Side-chain changes in a nanobody modelled against a tail assembly chaperone

Target, a tail assembly chaperone or one domain of it: MANVNFDFNKVKRSFMTVTLKDNRRIVVKMPMKKTFEKLTALQEIDTESMTAEDAMDTMGGLCAEILSNNMTRERVTVQEITENYDIEEMEALIDAYMEFAGGVKNDPN

Starting nanobody (VHH), 114 residues: DVQLQESGGGLVQAGGSLRLSCAASGSIDLLLIMGWWRQAPGKEREFVARITATDVPKLADSVKGRFTISIDSAENTLALQMNRLKPEDTAVYYCFALRRRQYWGQGTQVTVSS

A model of the two together, with the target as the first chain:
Amino acid sequence: MANVNFDFNKVKRSFMTVTLKDNRRIVVKMPMKKTFEKLTALQEIDTESMTAEDAMDTMGGLCAEILSNNMTRERVTVQEITENYDIEEMEALIDAYMEFAGGVKNDPN
Amino acid sequence: DVQLQESGGGLVQAGGSLRLSCAASGSIDLLLIMGWWRQAPGKEREFVARITATDVPKLADSVKGRFTISIDSAENTLALQMNRLKPEDTAVYYCFALRRRQYWGQGTQVTVSS
Repeated sequence: MANVNFDFNKVKRSFMTVTLKDNRRIVVKMPMKKTFEKLTALQEIDTESMTAEDAMDTMGGLCAEILSNNMTRERVTVQEITENYDIEEMEALIDAYMEFAGGVKNDPN
Repeated sequence: DVQLQESGGGLVQAGGSLRLSCAASGSIDLLLIMGWWRQAPGKEREFVARITATDVPKLADSVKGRFTISIDSAENTLALQMNRLKPEDTAVYYCFALRRRQYWGQGTQVTVSS
């Protein structure tokens, strides 16, 4: 083989579309390593180890990080999440995102 | 296991400043929460400040505006900048971290004289 070209800009991307309560559609990308590690740590934690406020701040921050990793570089702030979403909604987003990240990586084609 | 080691405590006059540091074994970026609690003689341990892995800080009302909490990922340390110190800030300051469970440092003495 005389020449092989690989172009990271042409890799087909998996994405997840999230519709926010104000009907904005955010097209989020796969997690980068640091985000994935934080989400994994959250899933492994003893639920009695956090106060409700610490859980809201930690989960809200992770939701904002997930949503801010998107195709349009739109920023979603922690405050926007913590002021408008409850813990059940944050958990639902995190669970859906982890399924997206894990399911795509395990797809055999 | 996470091991935590505090430094920077000491004696300072009222109105002065100190900066506490907490070094963690392993990557600080894997900790969900890091923070500081303090215990004065004869009192229960009380919350001072914490910061989440996504840089969301919370400070106790008694220290807001005077103390700042931050993480230095490059140095793998947690810091507490304490300004305008008062005698009532005198305590042993403990670093804590949360990953799967809580981890605590040995504590560092801060003494603020009049």

The site was largely helical, with a loop spanning target Ile45 to Met50. Nonpolar target residues (Ala41, Leu42, Ile45, Met50) lay among acids (Glu37, Glu44, Glu53, Asp54, Asp57) and two lysines (Lys34, Lys38), and all three CDRs of the starting nanobody reached the site. Residues are numbered sequentially along each chain, not by an antibody scheme.

All structures and shifts in binding described here were computed, and none was measured. Each design was compared with its parent, the best sequence up to that point, initially the starting nanobody. All changes were made in the nanobody.

1. Arg50Lys/Lys58Asn, both in CDR2, had lower predicted affinity than the parent. Arg50 had formed salt bridges with target Asp54 and Asp57, whereas Lys50 reached only Asp54. Asn58 gave up the bridge from Lys58 to target Glu53, and nanobody Thr52 and Val56 lost their packing against target Asp57. Weaker charge pairing along this acidic stretch probably outweighed some new packing by CDR1 and CDR3.

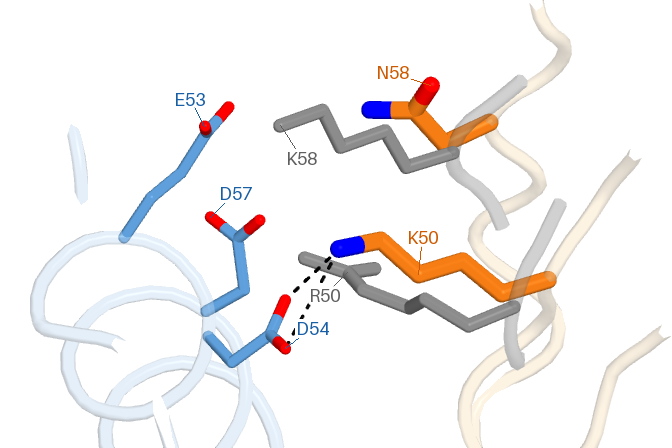
Arg50Lys/Lys58Asn beside target Glu53, Asp54 and Asp57, with old side chains in gray, new ones in orange and target residues in blue. These views use one predicted model apiece and draw its polar contacts as dashes; only those that persist from model to model count as bonds in the text.

2. Arg99Val, in CDR3, was far inferior by the score, and the complex could not be modelled with confidence. Arg99 had only grazed target Ala41 and Ile45, so lost contacts did not explain the result. The β-branched valine may have disturbed the shape of the loop.

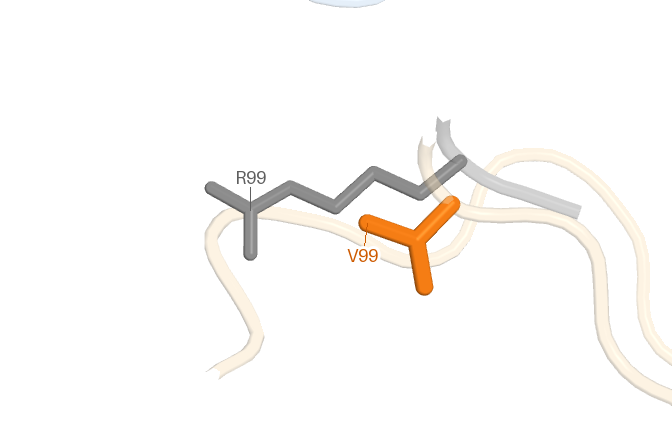
Arg99Val, with no target residue near enough to be drawn.

3. With Leu30Val/Arg50Gly, predicted affinity was much lower and no reliable binding geometry emerged. In the parent, Leu30 of CDR1 had rested against target Glu37, and Arg50 had paired with target Asp54 and Asp57. Glycine cannot replace those salt bridges, a plausible cause, although the shorter Val30 may have contributed.

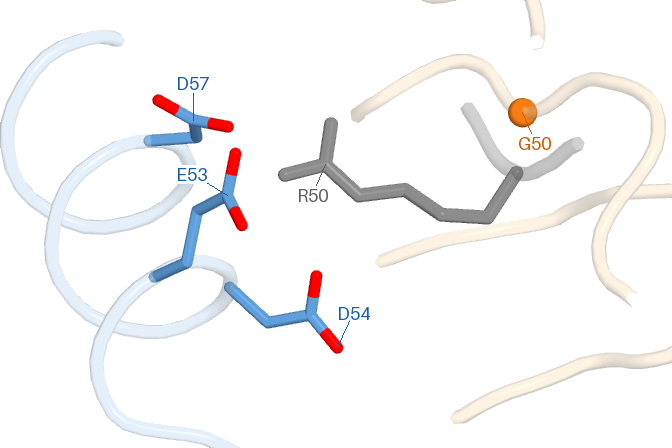
Arg50Gly near target Glu53, Asp54 and Asp57.

4. Arg50Asn/Arg99Val was likewise far inferior by the score, with the placement of the nanobody uncertain. Neutral asparagine could not supply the charge that Arg50 had presented to the two target aspartates. However, Arg99Val alone had produced a large drop, so this design revealed little about position 50.

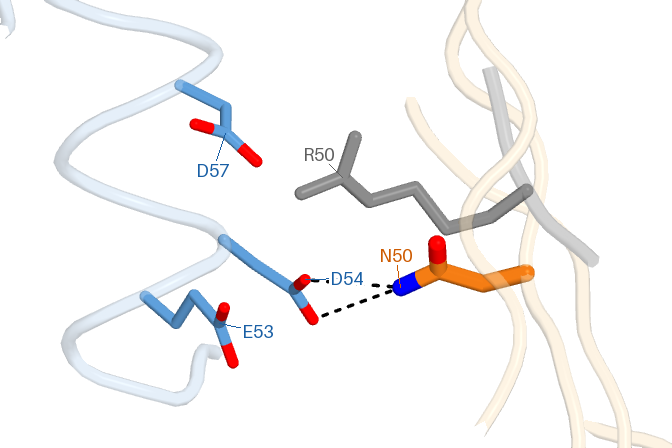
Arg50Asn near target Glu53, Asp54 and Asp57.

5. Leu32Asp/Arg100Val gave much lower predicted affinity and no dependable model of the complex. Leu32 of CDR1 had nestled among target Ala41, Leu42, Ile45 and Met50, where a carboxylate would be costly to bury. Arg100 of CDR3 had formed a salt bridge with target Glu44, which valine cannot make. Either change could have accounted for the result.

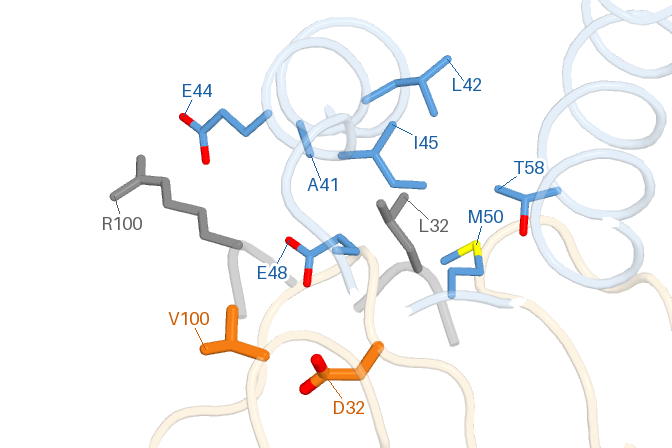
Leu32Asp/Arg100Val with target Ala41, Leu42, Glu44, Ile45, Glu48, Met50 and Thr58.

6. For Lys58His/Leu98Trp, the score placed the design far below the parent, and the docking was unresolved. Histidine, shorter and mostly uncharged, was a doubtful substitute for the lysine paired with target Glu53. Leu98 of CDR3 had lain against target Ile45, Ser49 and Met50, and an indole ring may have been too bulky there.

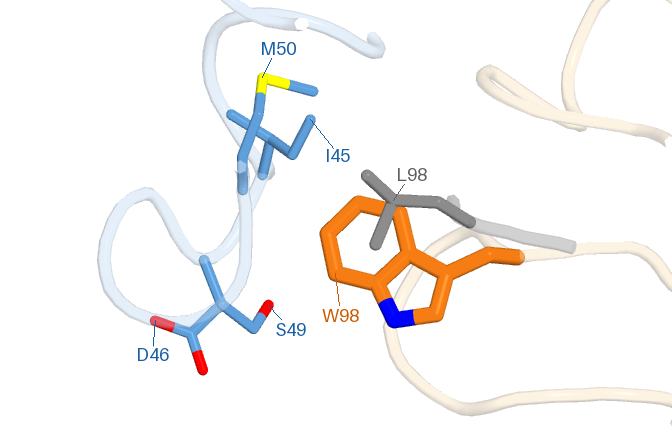
Leu98Trp beside target Ile45, Asp46, Ser49 and Met50.

7. Asp29Asn/Arg99Leu lowered predicted affinity. Asp29 of CDR1 had formed a salt bridge with target Lys34, but its neutral counterpart only brushed target Lys34 and Lys38. Leu99 packed against target Ala41 more closely than the arginine had. That gain apparently did not offset the lost ion pair, or removing the arginine carried its own cost.

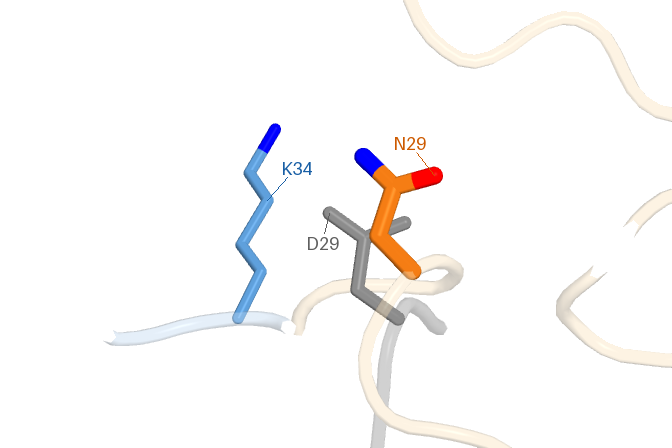
Asp29Asn beside target Lys34.

8. Leu30Gly/Leu32Asn, both in CDR1, was inferior by the score and left the binding mode uncertain. Glycine removed the side chain that had lain against target Glu37, while asparagine put a polar amide where Leu32 had met the target's nonpolar patch. Together with design 5, this suggested a need for hydrophobic bulk at position 32, though neither design tested it alone.

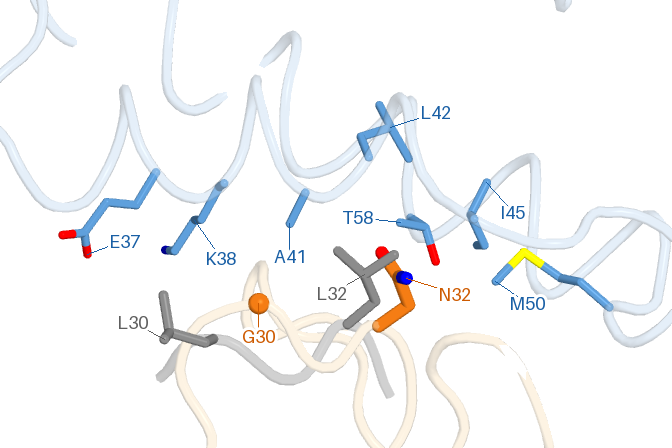
Leu30Gly/Leu32Asn with target Glu37, Lys38, Ala41, Leu42, Ile45, Met50 and Thr58.

9. Val56Ile/Leu98Ile had higher predicted affinity and became the parent. Both residues kept their target partners: Asp57 and Val78 for Ile56 of CDR2, and Ile45, Ser49 and Met50 for Ile98. The new contacts arose elsewhere. The backbone of nanobody Arg100 hydrogen-bonded to that of target Asp46, nanobody Gln102 bonded to the backbone of target Ser49, and nanobody Leu32 packed against target Lys38. The changes may together have seated CDR3 more snugly against the target loop.

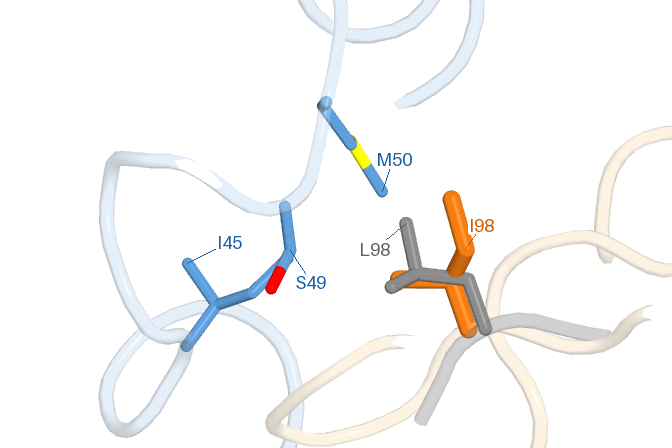
Leu98Ile beside target Ile45, Ser49 and Met50.

10. Arg99Tyr/Arg101Ser, both in CDR3, left predicted affinity essentially unchanged, and the parent was retained. Tyr99 packed against target Ala41, while Ser101 skimmed target Ser49 as the arginine had. Neither arginine appeared indispensable, so the drop with Arg99Val was unlikely to reflect lost charge alone.

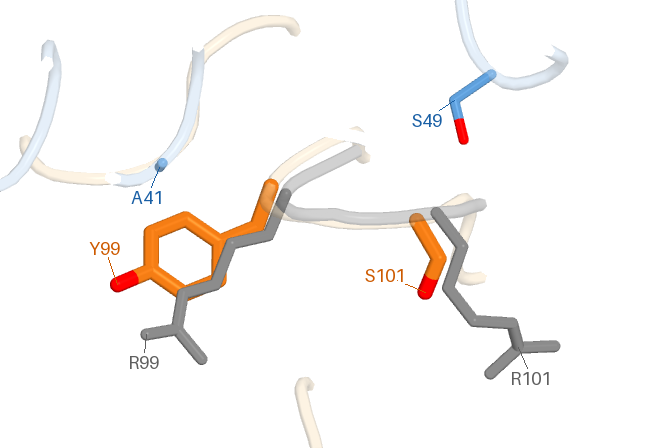
Arg99Tyr/Arg101Ser with target Ala41 and Ser49.

11. Ile98Asn/Gln102Tyr was about level with the parent by the score and was not carried forward. Asn98 kept target Ile45 but exchanged Ser49 and Met50 for Asp46. Tyr102 lay against target Ser49 without the glutamine's hydrogen bond. Nanobody Arg100 moved its backbone bond from target Asp46 to Glu44, nanobody Arg99 gained a salt bridge to that glutamate, and nanobody Leu32 traded target Met50 for Ile45. The new contacts seemed to balance those lost.

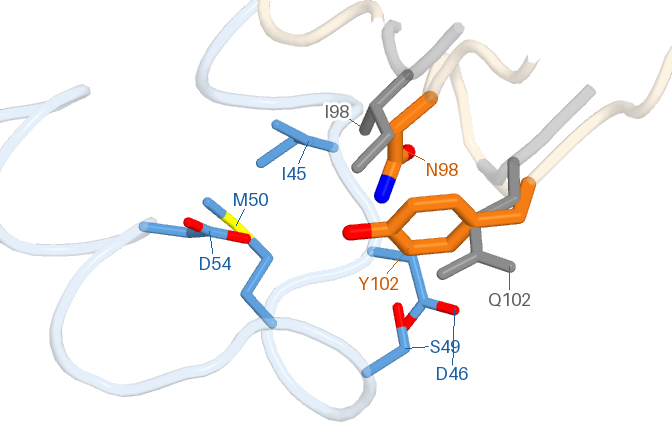
Ile98Asn/Gln102Tyr with target Ile45, Asp46, Ser49, Met50 and Asp54.

12. After Arg99Pro/Arg101Ile, predicted affinity was lower. Neither arginine had made more than glancing contact, and the replacements added nothing firm. Their neighbours suffered: Ile98 lost target Met50, and the hydrogen bonds from Arg100 to target Asp46 and from Gln102 to target Ser49 disappeared. Proline and β-branched isoleucine both restrict the backbone and may have distorted CDR3.

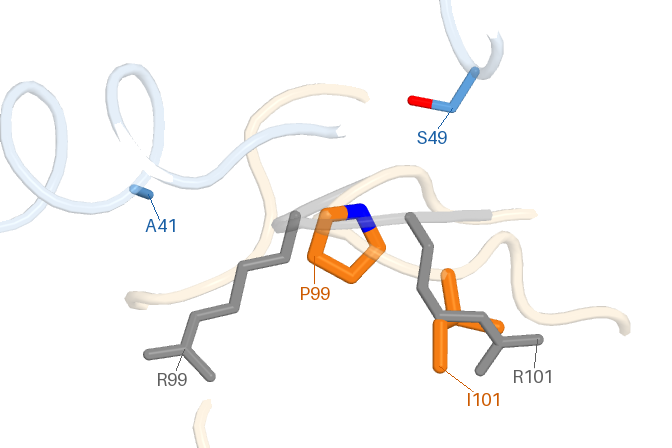
Arg99Pro/Arg101Ile with target Ala41 and Ser49.

13. Arg100Lys/Gln102Lys was superior by the score and replaced the parent. Lys100 preserved the salt bridge to target Glu44 and the backbone bond to target Asp46, and added packing against target Ala41. Lys102 lost the hydrogen bond to target Ser49 and was left almost free of contact. Its extra positive charge may nonetheless have suited this acidic surface.

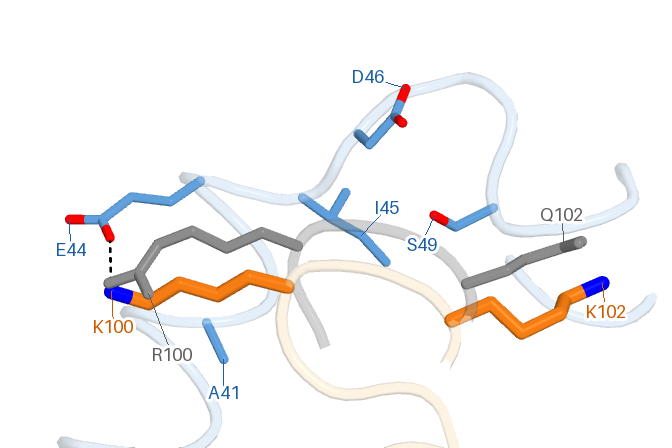
Arg100Lys/Gln102Lys with target Ala41, Glu44, Ile45, Asp46 and Ser49.

14. Ala53Ser, a single change in CDR2, raised predicted affinity and was carried forward. In the parent, Ala53 had made only marginal contact with target Lys38, and Ser53 was similarly peripheral to target Lys38 and Leu62. No hydrogen bond to the target appeared, and the contacts left the gain unexplained.

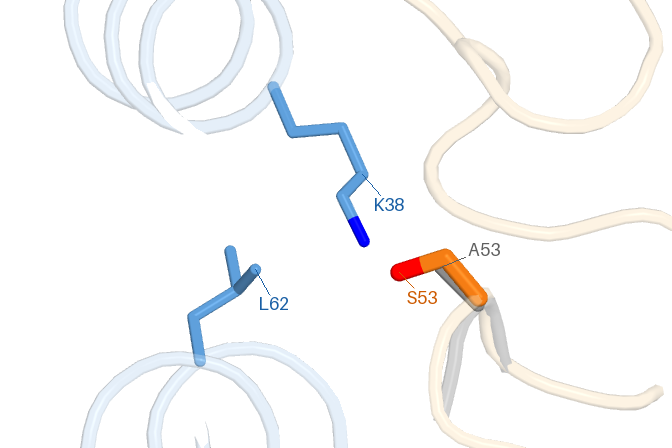
Ala53Ser near target Lys38 and Leu62.

15. Asp29Thr/Ile98Glu proved far inferior by the score. Thr29 still packed against target Lys34 and hydrogen-bonded to target Glu37, but the salt bridge was gone. Glu98 kept only Ile45 of its three target partners. Nanobody Leu32 also lost target Met50 and Lys100 lost target Ala41, although Arg99 gained a bridge to target Glu44. Since neutral asparagine had been accommodated at position 98, a negative charge beside this nonpolar, acid-flanked patch was a likely liability, compounded by the loss of Asp29.

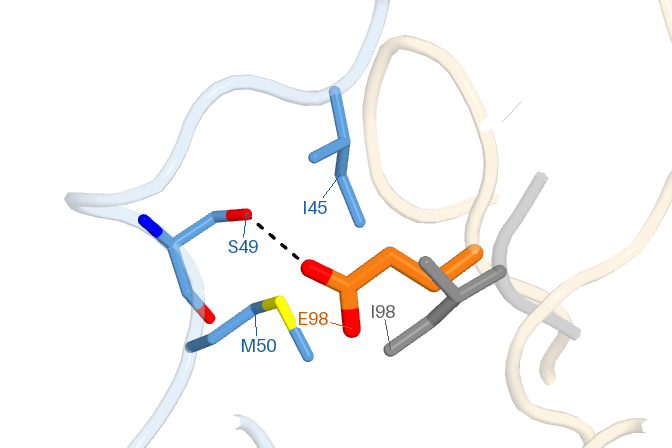
Ile98Glu beside target Ile45, Ser49 and Met50.

16. Met34Ile/Lys100Arg made no appreciable difference to predicted affinity, and the parent stood. Position 34 of CDR1 had no sustained target contact with either side chain. Arg100 reproduced the contacts of Lys100 with target Ala41, Glu44 and Asp46. The two basic residues thus seemed interchangeable, hinting that the gain in design 13 owed more to Lys102.

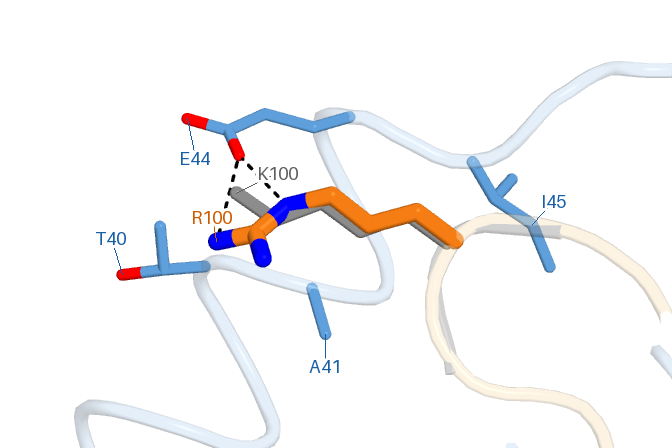
Lys100Arg with target Thr40, Ala41, Glu44 and Ile45.

The best sequence overall was design 14, carrying Ala53Ser/Val56Ile/Leu98Ile/Arg100Lys/Gln102Lys. Its predicted affinity was much higher than that of the starting nanobody, and its interface was modelled with confidence.

Final nanobody: DVQLQESGGGLVQAGGSLRLSCAASGSIDLLLIMGWWRQAPGKEREFVARITSTDIPKLADSVKGRFTISIDSAENTLALQMNRLKPEDTAVYYCFAIRKRKYWGQGTQVTVSS

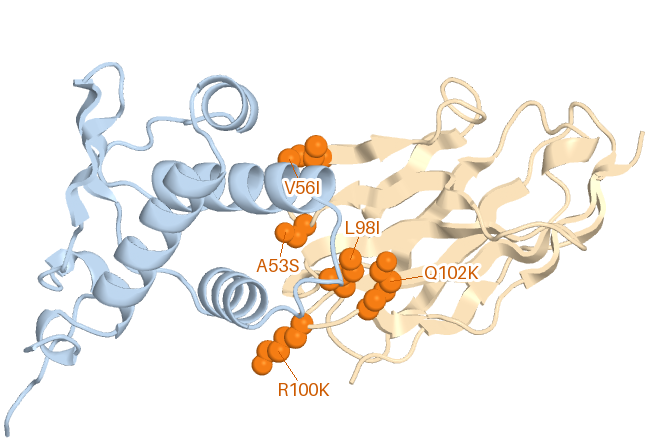
The whole final complex, with the target in pale blue, the nanobody in pale orange and side chains that differ from the start as orange spheres.

The predictions favored a nonpolar centre bordered by complementary charges, although most evidence came from paired changes. At the centre, nanobody Leu32, Ile33 and Ile98 converged on target Met50, with Leu32 also covering target Ala41 and Leu42, and Ile98 covering target Ile45. Nanobody Leu30 and Ile56 added packing against target Glu37 and Val78, respectively. Around these, the favored pairings were nanobody Arg50 with target Asp54 and Asp57, Lys58 with target Glu53, lysine or arginine at 100 with target Glu44, and Asp29 with target Lys34. The best design also held its CDR3 backbone against target Asp46 and carried Ser53 and Lys102, neither of which made firm contact.

The predictions argued against removing those charges, shortening Leu30, placing polar residues at 32, or putting glutamate or tryptophan at 98. They also disfavored valine at 99 and, less certainly, proline, suggesting that even a position with little direct contact must preserve the shape of CDR3.